Client: The target is methylmalonyl-CoA epimerase. What is its binding site like?

Consultant: It is a surface of strands bordered by helices and loops, mixing hydrophobic and charged side chains. All the structures and binding effects here come from computational prediction, not laboratory measurement.

Client: Here is the target: MDFGPITLDHIGIATENLDNGSPFWRLIGLTQGPHDERVGDQGVTTRFFSTDAGETRSPPKIELLEPTGPDTPIGRFLARRGPGVQQVCFRVGDLEGLIQHLMDHGVRMIDETPRQGAGGMRIAFVHPKSTGGVLVELSSKDEGA

And the starting minibinder, 63 residues long: ELRLLRIDDDGTVVYYTAETNSNGTLYTIYTIYPDGTVRIDMFMVDNDGDVVELLLDPRFRLR

Predicted structure:
């Protein structure tokens, strides 16, 4: 089976407070991004910590997710699960092929076909009941874009 | 298939969409506040009745 390279894009970590959730990542030497980003329509403020690049142009990142209030996706996640990994995102060369392969093997997809994103990005979520409890996001970008 | 869910007394308007597949129903809820700001909540109610909250990375958002 060859769906092109599969690389880690980011790990999203729900936290009640960005400042309380940050010290460990700095201590292990990750590079904090230049500023936090408020995503108002999803009720979250995000903070990045990048790993070393190695060969990749886009190194994997830790993305801390602080909710702007309790009635938000991350606020509800925290209420049900507490702080912790909310999602893991991989980049995939052949997203449609991988989705079909996963479904052929009984994996529960939230998105059975890719949803379109900005800048040529396409994504599909995998149900946590098929991943051992973690929401997995699969993403792809057109090679020529 | 955008549907009106409610209009609150303060003028907040809530719409939703629902898409059903073999694993459950994916809901998207749009809350439009009087000042024009919008909240978007996405979640699946799976076939067992459990809720999975979704968050789109800002770099990947549609439209």
């Amino acid at each position: 089976m060859d769906f092109g390279p599969i690389t880690l894009d980011h790990i999203g970590i729900a936290t009640e407070n960005l400042d309380n959730g940050s010290p460990f990542w700095r201590l292990i030497g990750l590079t904090q991004g230049p500023h936090d980003e408020r995503v108002g329509d999803q009720g979250v403020t995000t903070r990045f910590f990048s790993t070393d690049a190695g060969e990749t142009r886009s190194p994997p990142k830790i993305e801390l997710l602080e909710p702007t209030g309790p009635d938000t996706p991350i606020g509800r996640f925290l209420a049900r699960r507490g702080p912790g990994v909310q999602q893991v995102c991989f980049r995939v060369g052949d997203l449609e092929g991988l989705i079909q392969h996963l479904m052929d093997h009984g994996v529960r997809m939230i998105d059975e076909t890719p949803r379109q994103g900005a800048g040529g990005m396409r994504i599909a979520f995998v149900h946590p009941k098929s991943t051992g409890g973690v929401l997995v996001e699969l993403s792809s970008k057109d090679e020529g874009a | 298939e955008l549907r009106l869910l409610r209009i609150d007394d303060d003028g907040t308007v809530v719409y939703y969409t629902a898409e059903t597949n073999s694993n459950g129903t994916l809901y998207t809820i749009y809350t439009i506040y009087p000042d024009g700001t919008v909240r978007i909540d996405m979640f699946m109610v799976d076939n067992d009745g459990d809720v999975v909250e979704l968050l789109l990375d800002p770099r990947f958002r549609l439209r």

Does the design with p.Met44Phe, p.Arg61Tyr and p.Leu62Arg bind less well than the start?

Consultant: No, it is predicted to bind better and becomes the running best. Binder Phe44 keeps methionine's contact with target Ile110 and adds His127, plausibly a better fit for a ring. Binder Tyr61 trades a salt bridge to target Asp41 for contact with Val39, while binder Arg62 only grazes the target. No single edit can take the credit.

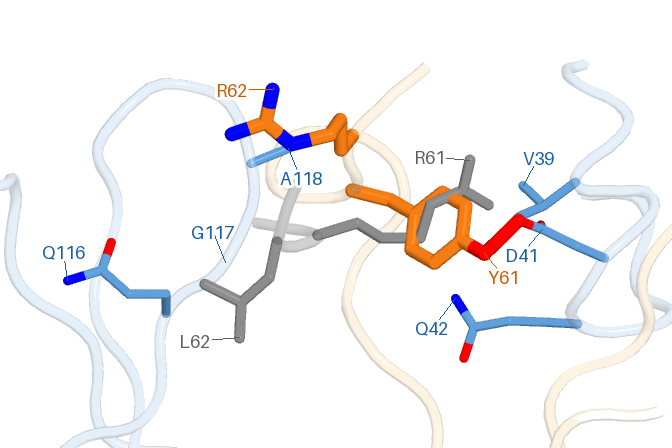
Edits p.Arg61Tyr and p.Leu62Arg, old side chains gray and new orange, with target Val39, Asp41 and Ala118 in blue. Throughout, dashed lines are the polar contacts of just the one model drawn; the text counts only contacts that most of the models share.

Client: With p.Ser22Lys, p.Asn23Met and p.Phe44Ile, does it bind more tightly than the running best?

Consultant: No, predicted binding is much weaker. Binder Lys22 gains a salt bridge to target Glu112, but the pose shifts. Hydrogen bonds to the backbone of target Met109 and Ile110 disappear, and binder Ile44 misses target His127.

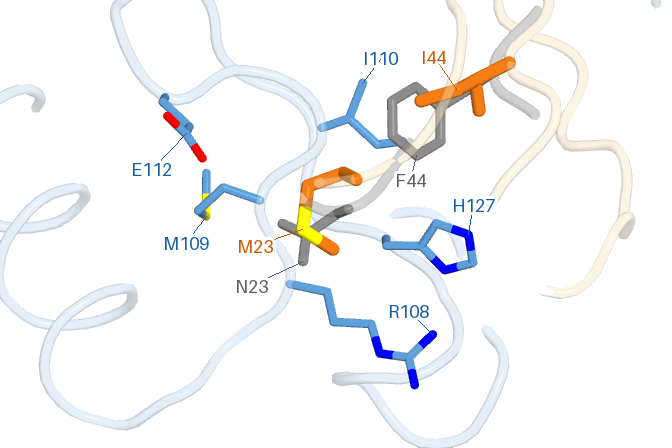
Edits p.Asn23Met and p.Phe44Ile with target Met109, Ile110 and His127.

Client: Do p.Asp41Gln, p.Leu56Asn and p.Asp57Ser hurt or help?

Consultant: Neither, by prediction, so they are not kept. Binder Ser57 replaces an acid lying near target acids and hydrogen-bonds to target His10. That may offset losing a salt bridge to target Arg76 and hydrophobic contact with Ile123 and Phe125.

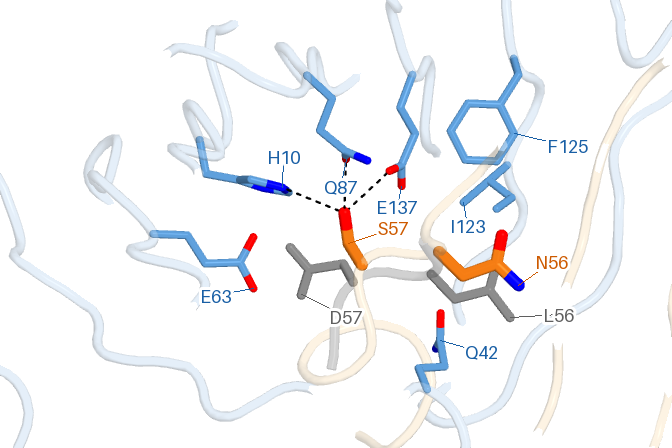
Edits p.Asp57Ser and p.Leu56Asn with target His10, Ile123 and Phe125.

Client: Would p.Glu53Asp with p.Leu54Ile be preferred over the running best?

Consultant: No, neither design is predicted to bind better. The shorter acid still pairs with target Arg76 and Arg80, and isoleucine still meets target Ile110 and Phe125. Preserving that chemistry seems enough, though contacts with target Pro73 and Leu135 go.

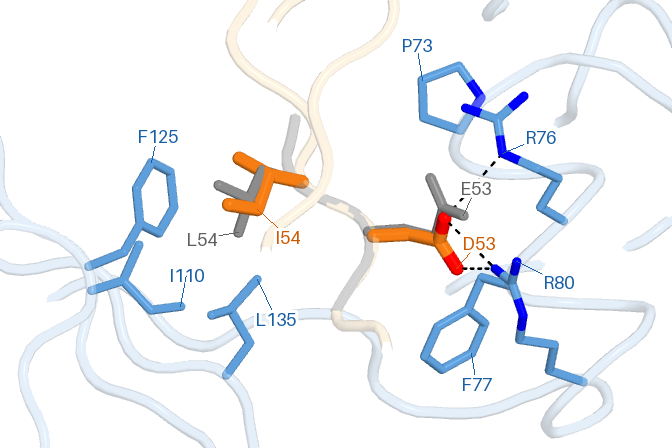
Edits p.Glu53Asp and p.Leu54Ile with target Arg76, Arg80 and Phe125.

Client: Does the design with p.Ile40Val and p.Asp50Lys outperform the running best?

Consultant: No, it is predicted to underperform badly. Binder Lys50 puts a positive charge against target Lys129, where there was a salt bridge. That seems the likelier cause, although binder Val40 also loses contact with target Asp41, keeping only their backbone hydrogen bond.

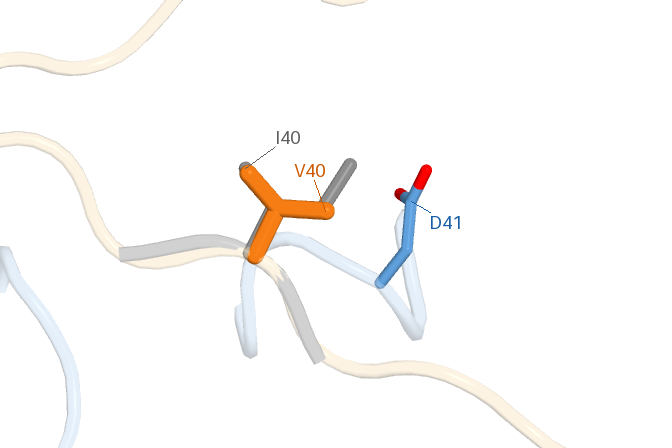
Edit p.Ile40Val with target Asp41.

Client: What happens with p.Asp50Ile, p.Leu56Phe and p.Arg59Lys?

Consultant: Binding is expected to deteriorate. Binder positions 50 and 59 lose their salt bridges to target Lys129 and Asp9, respectively. Binder Phe56, though larger than leucine, no longer rests against target Ile123 and Phe125.

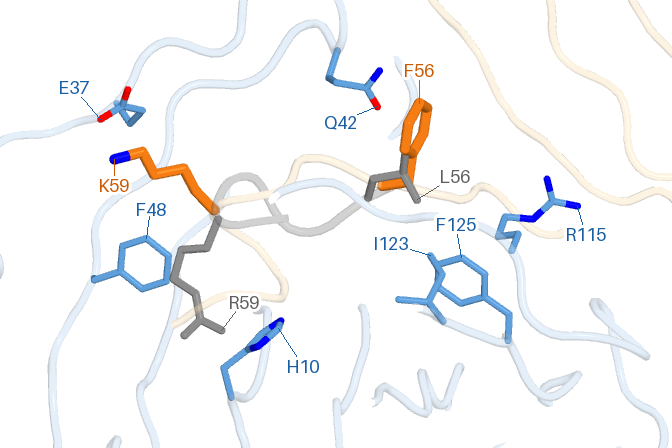
Edits p.Arg59Lys and p.Leu56Phe with target Gln42, Phe48, Ile123 and Phe125.

Client: Does the design with p.Asp48Tyr, p.Glu53Gln and p.Arg62Leu bind less well?

Consultant: Yes, less well in the prediction. Removing the acids costs their salt bridges to target Lys129, Arg76 and Arg80, and glutamine's hydrogen bond to Arg76 is probably a poor substitute. Binder position 62 stays marginal.

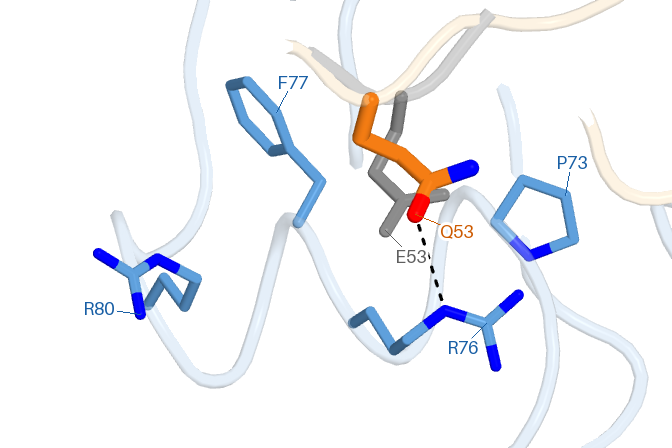
Edit p.Glu53Gln with target Pro73, Arg76 and Arg80.

Client: Do p.Val38Ile and p.Leu55Ile give tighter binding?

Consultant: Yes, modelled binding is tighter, and both carry forward. Binder Ile55 stays against target Gln42, Val44 and Ile74, leaves Leu65, and gains a hydrogen bond from its backbone to target Gln87. Its different branching may seat the loop better, as binder Pro58 and Phe60 also gain contacts. Binder Ile38 remains peripheral, though it could contribute.

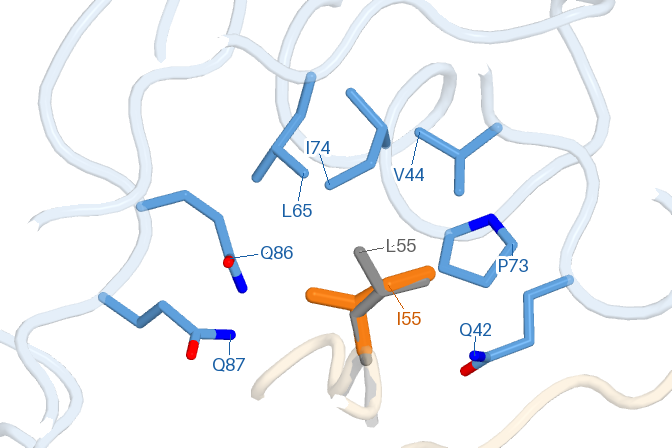
Edit p.Leu55Ile with target Val44, Leu65, Ile74 and Gln87.

Client: Say whether p.Ile38Val, p.Asp50Asn and p.Arg59Val hurt or help.

Consultant: They hurt predicted binding. Binder Val59 cannot form arginine's salt bridge to target Asp9. Target Lys129 loses its bridges to binder positions 46, 48 and 50, suggesting that these acids work as a cluster.

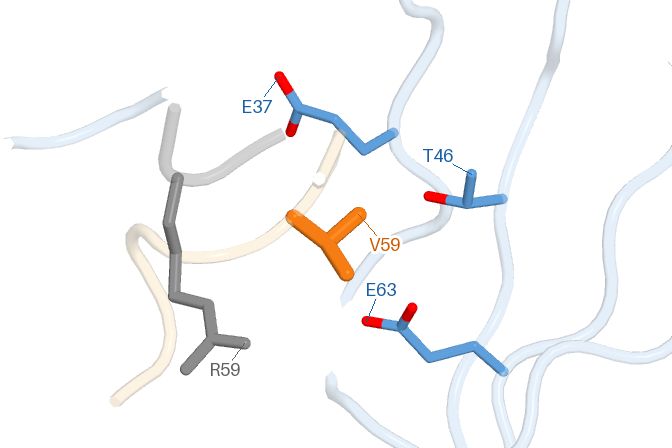
Edit p.Arg59Val, the old binder overlaid on the new pose, with target Glu37, Thr46 and Glu63.

Client: Would a design with p.Asn21Leu, p.Phe44Glu and p.Glu53Asp be preferred?

Consultant: No, the running best is predicted to bind far better. Binder Leu21 loses the hydrogen bond to target Ile110's backbone, while binder Glu44 brings charge against that hydrophobic residue and loses target His127. Binder Asp53 is tolerated in an earlier design, so the other edits are likelier causes.

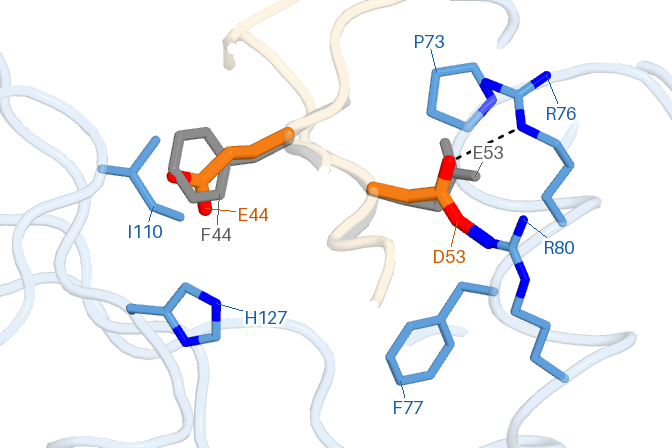
Edits p.Glu53Asp and p.Phe44Glu with target Arg76, Arg80, Ile110 and His127.

Client: Does p.Asn21Leu with p.Ile40Met outperform the running best?

Consultant: No, it underperforms in the prediction. Binder Met40 keeps its backbone bond to target Asp41 and adds contact with Gln42. Binder Leu21 again forfeits the bond to target Ile110, which suggests the asparagine's amide matters.

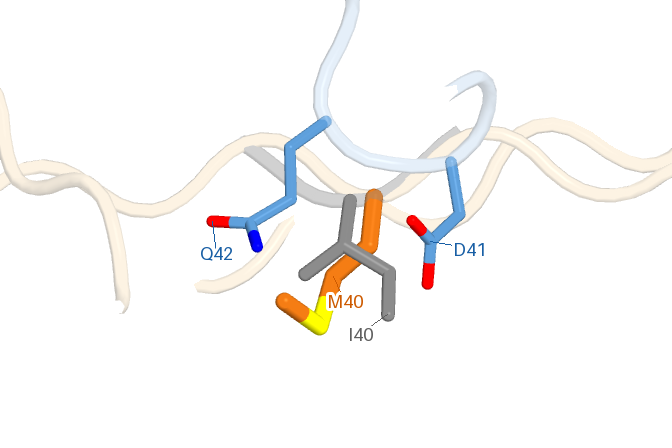
Edit p.Ile40Met with target Asp41 and Gln42.

Client: What happens when the binder carries p.Ile38His and p.Ile55Asn?

Consultant: Computed binding declines. Binder His38 gains a hydrogen bond to target Asp41, but binder Asn55 leaves target Gln42 and Val44. Its polar amide lies against target Leu65 and Ile74, probably an unfavorable setting.

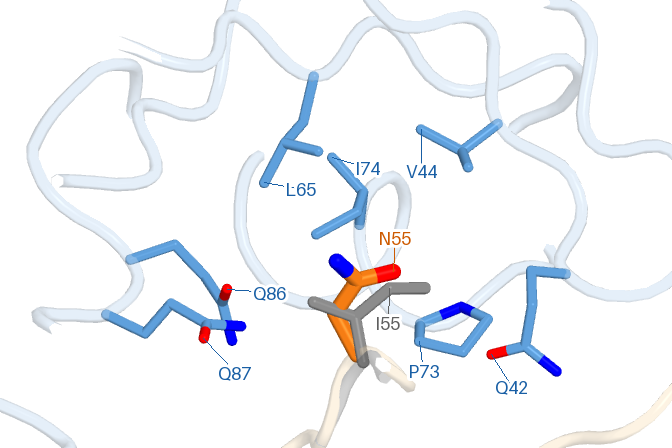
Edit p.Ile55Asn with target Val44, Leu65 and Ile74.

Client: With p.Arg39Tyr, p.Met42Trp and p.Glu53Leu, does it bind less well?

Consultant: Yes, far less well, as modelled. The rings add contacts, including target Pro73 and Phe125, but binder Leu53 loses the salt bridges to target Arg76 and Arg80 and a backbone hydrogen bond to Gln86. Extra bulk apparently does not compensate.

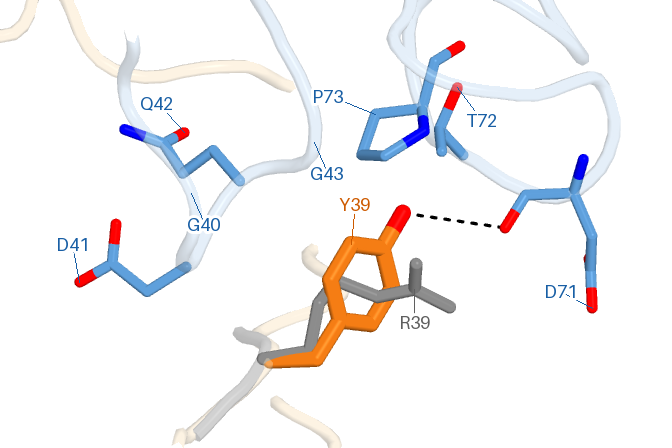
Edit p.Arg39Tyr with target Asp41, Asp71, Thr72 and Pro73.

Client: Does the design with p.Thr28Lys, p.Arg39Gln and p.Met42Arg bind more tightly?

Consultant: Yes, it is predicted to, and it becomes the running best. Binder Gln39 gives up a salt bridge to target Asp71 but keeps the bond to its backbone, and may relieve repulsion from target Arg76. Binder Arg42 leaves target Arg115, and binder Lys28 has no stable contact, so the contacts explain little about those edits.

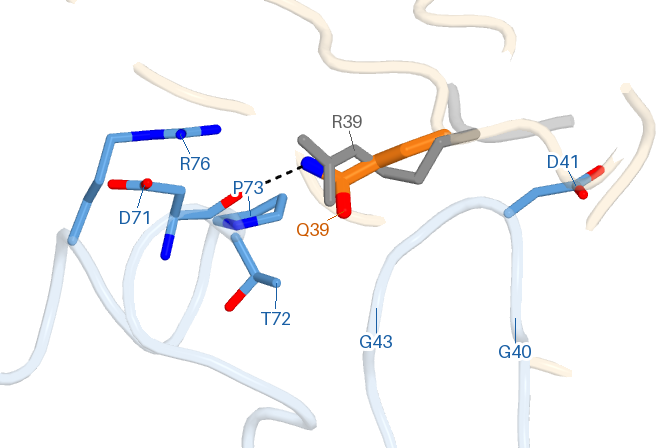
Edit p.Arg39Gln with target Asp71, Thr72 and Arg76.

Client: Do p.Arg42Met, p.Phe44Met and p.Ile55Leu help or hurt?

Consultant: They hurt greatly, by prediction. All restore starting residues. Binder Met44 loses target His127, and binder Lys28 now lies near the like-charged target Arg115. Yet binder Met42 and Leu55 gain contacts, so the size of the drop is only partly explained.

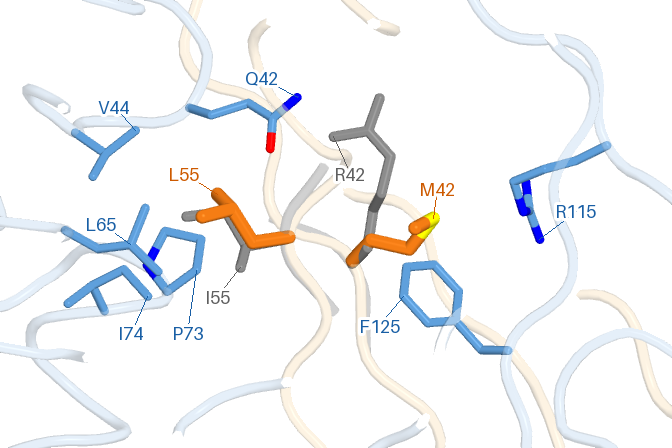
Edits p.Ile55Leu and p.Arg42Met with target Leu65, Arg115 and Phe125.

Client: Would p.Asn23Phe with p.Tyr61Glu be preferred?

Consultant: No, the running best is expected to bind better. Binder Phe23 touches more surface but loses the hydrogen bond to target Met109's backbone. Binder Tyr61, which by now hydrogen-bonds to target Asp41, gives way to an acid that probably repels it.

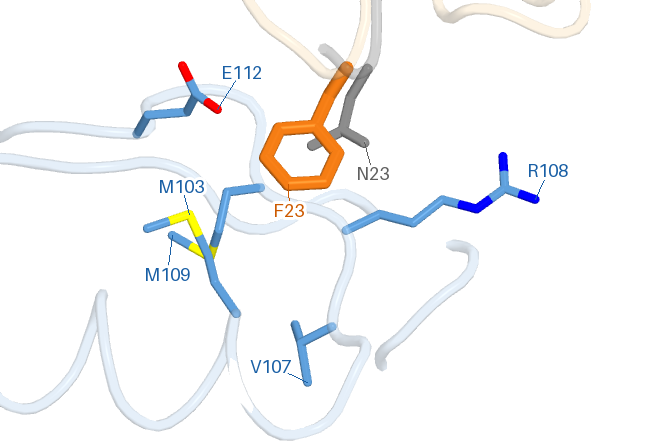
Edit p.Asn23Phe with target Met103, Arg108 and Met109.

Client: Does the design with p.Arg42Tyr, p.Val52Gln and p.Tyr61Trp outperform the running best?

Consultant: No, its predicted binding falls far short. Binder Trp61 retains tyrosine's contacts, and binder Tyr42 adds a hydrogen bond to target Arg115. Suspicion falls on binder Gln52, which brings polarity to a hydrophobic patch and loses target Ile110 and His127.

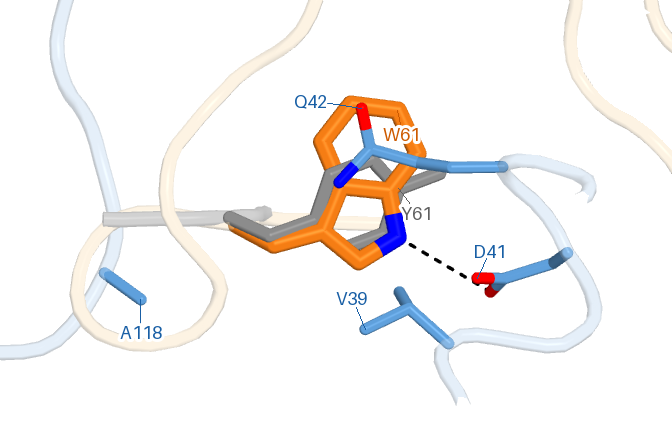
Edit p.Tyr61Trp with target Val39, Asp41 and Gln42.

Client: What happens with p.Ile40His, p.Leu54Tyr and p.Arg59His?

Consultant: Binding is expected to deteriorate sharply. Binder His40 keeps its backbone bond, but binder Tyr54 loses target Ile110, and binder His59 loses the links to target Asp9 and His10. Binder Ile55 and Leu56 also shed contacts, suggesting a disturbed loop.

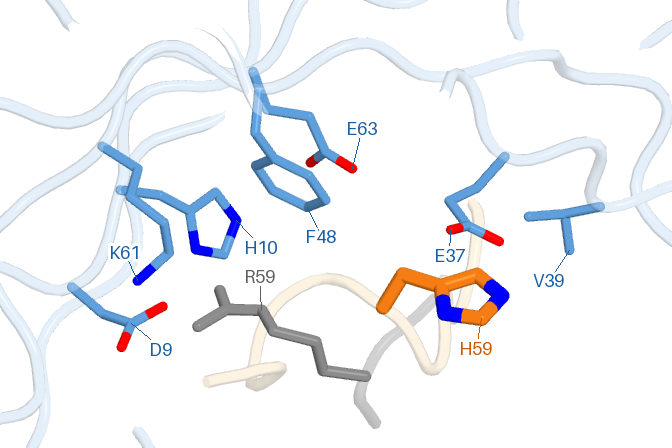
Edit p.Arg59His with target Asp9, His10, Glu37 and Phe48.

Client: Which design is best overall?

Consultant: The one carrying p.Thr28Lys, p.Val38Ile, p.Arg39Gln, p.Met42Arg, p.Met44Phe, p.Leu55Ile, p.Arg61Tyr and p.Leu62Arg. It is predicted to bind far better than the start, with a confidently modelled interface.

Its sequence is: ELRLLRIDDDGTVVYYTAETNSNGTLYKIYTIYPDGTIQIDRFFVDNDGDVVELILDPRFYRR

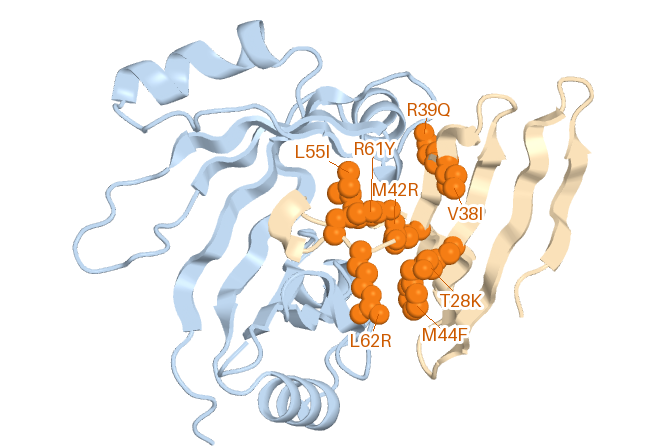
The final complex, target pale blue and binder pale orange, with side chains that differ from the start as orange spheres.

Client: So what does this target want from a binder?

Consultant: Since the edits come in groups, each position's role is an inference. The predictions favor acids at binder positions 46, 48 and 50 around target Lys129, and at binder 53 facing target Arg76. They favor binder Phe44, Val52 and an aliphatic residue at 54 over target Ile110, with binder Ile55 against target Val44 and Ile74, and binder Leu56 and Phe60 against target Ile123.

Around that core, they favor binder Asn21 and Asn23 bonding to the target backbone, binder Gln39 by target Asp71, binder Arg59 paired with target Asp9, and binder Tyr61 by target Val39 and Asp41. They disfavor removing the charge at binder 50 or 53, placing polar side chains at 44, 52 or 55, and trading hydrogen bonds or salt bridges for bulk.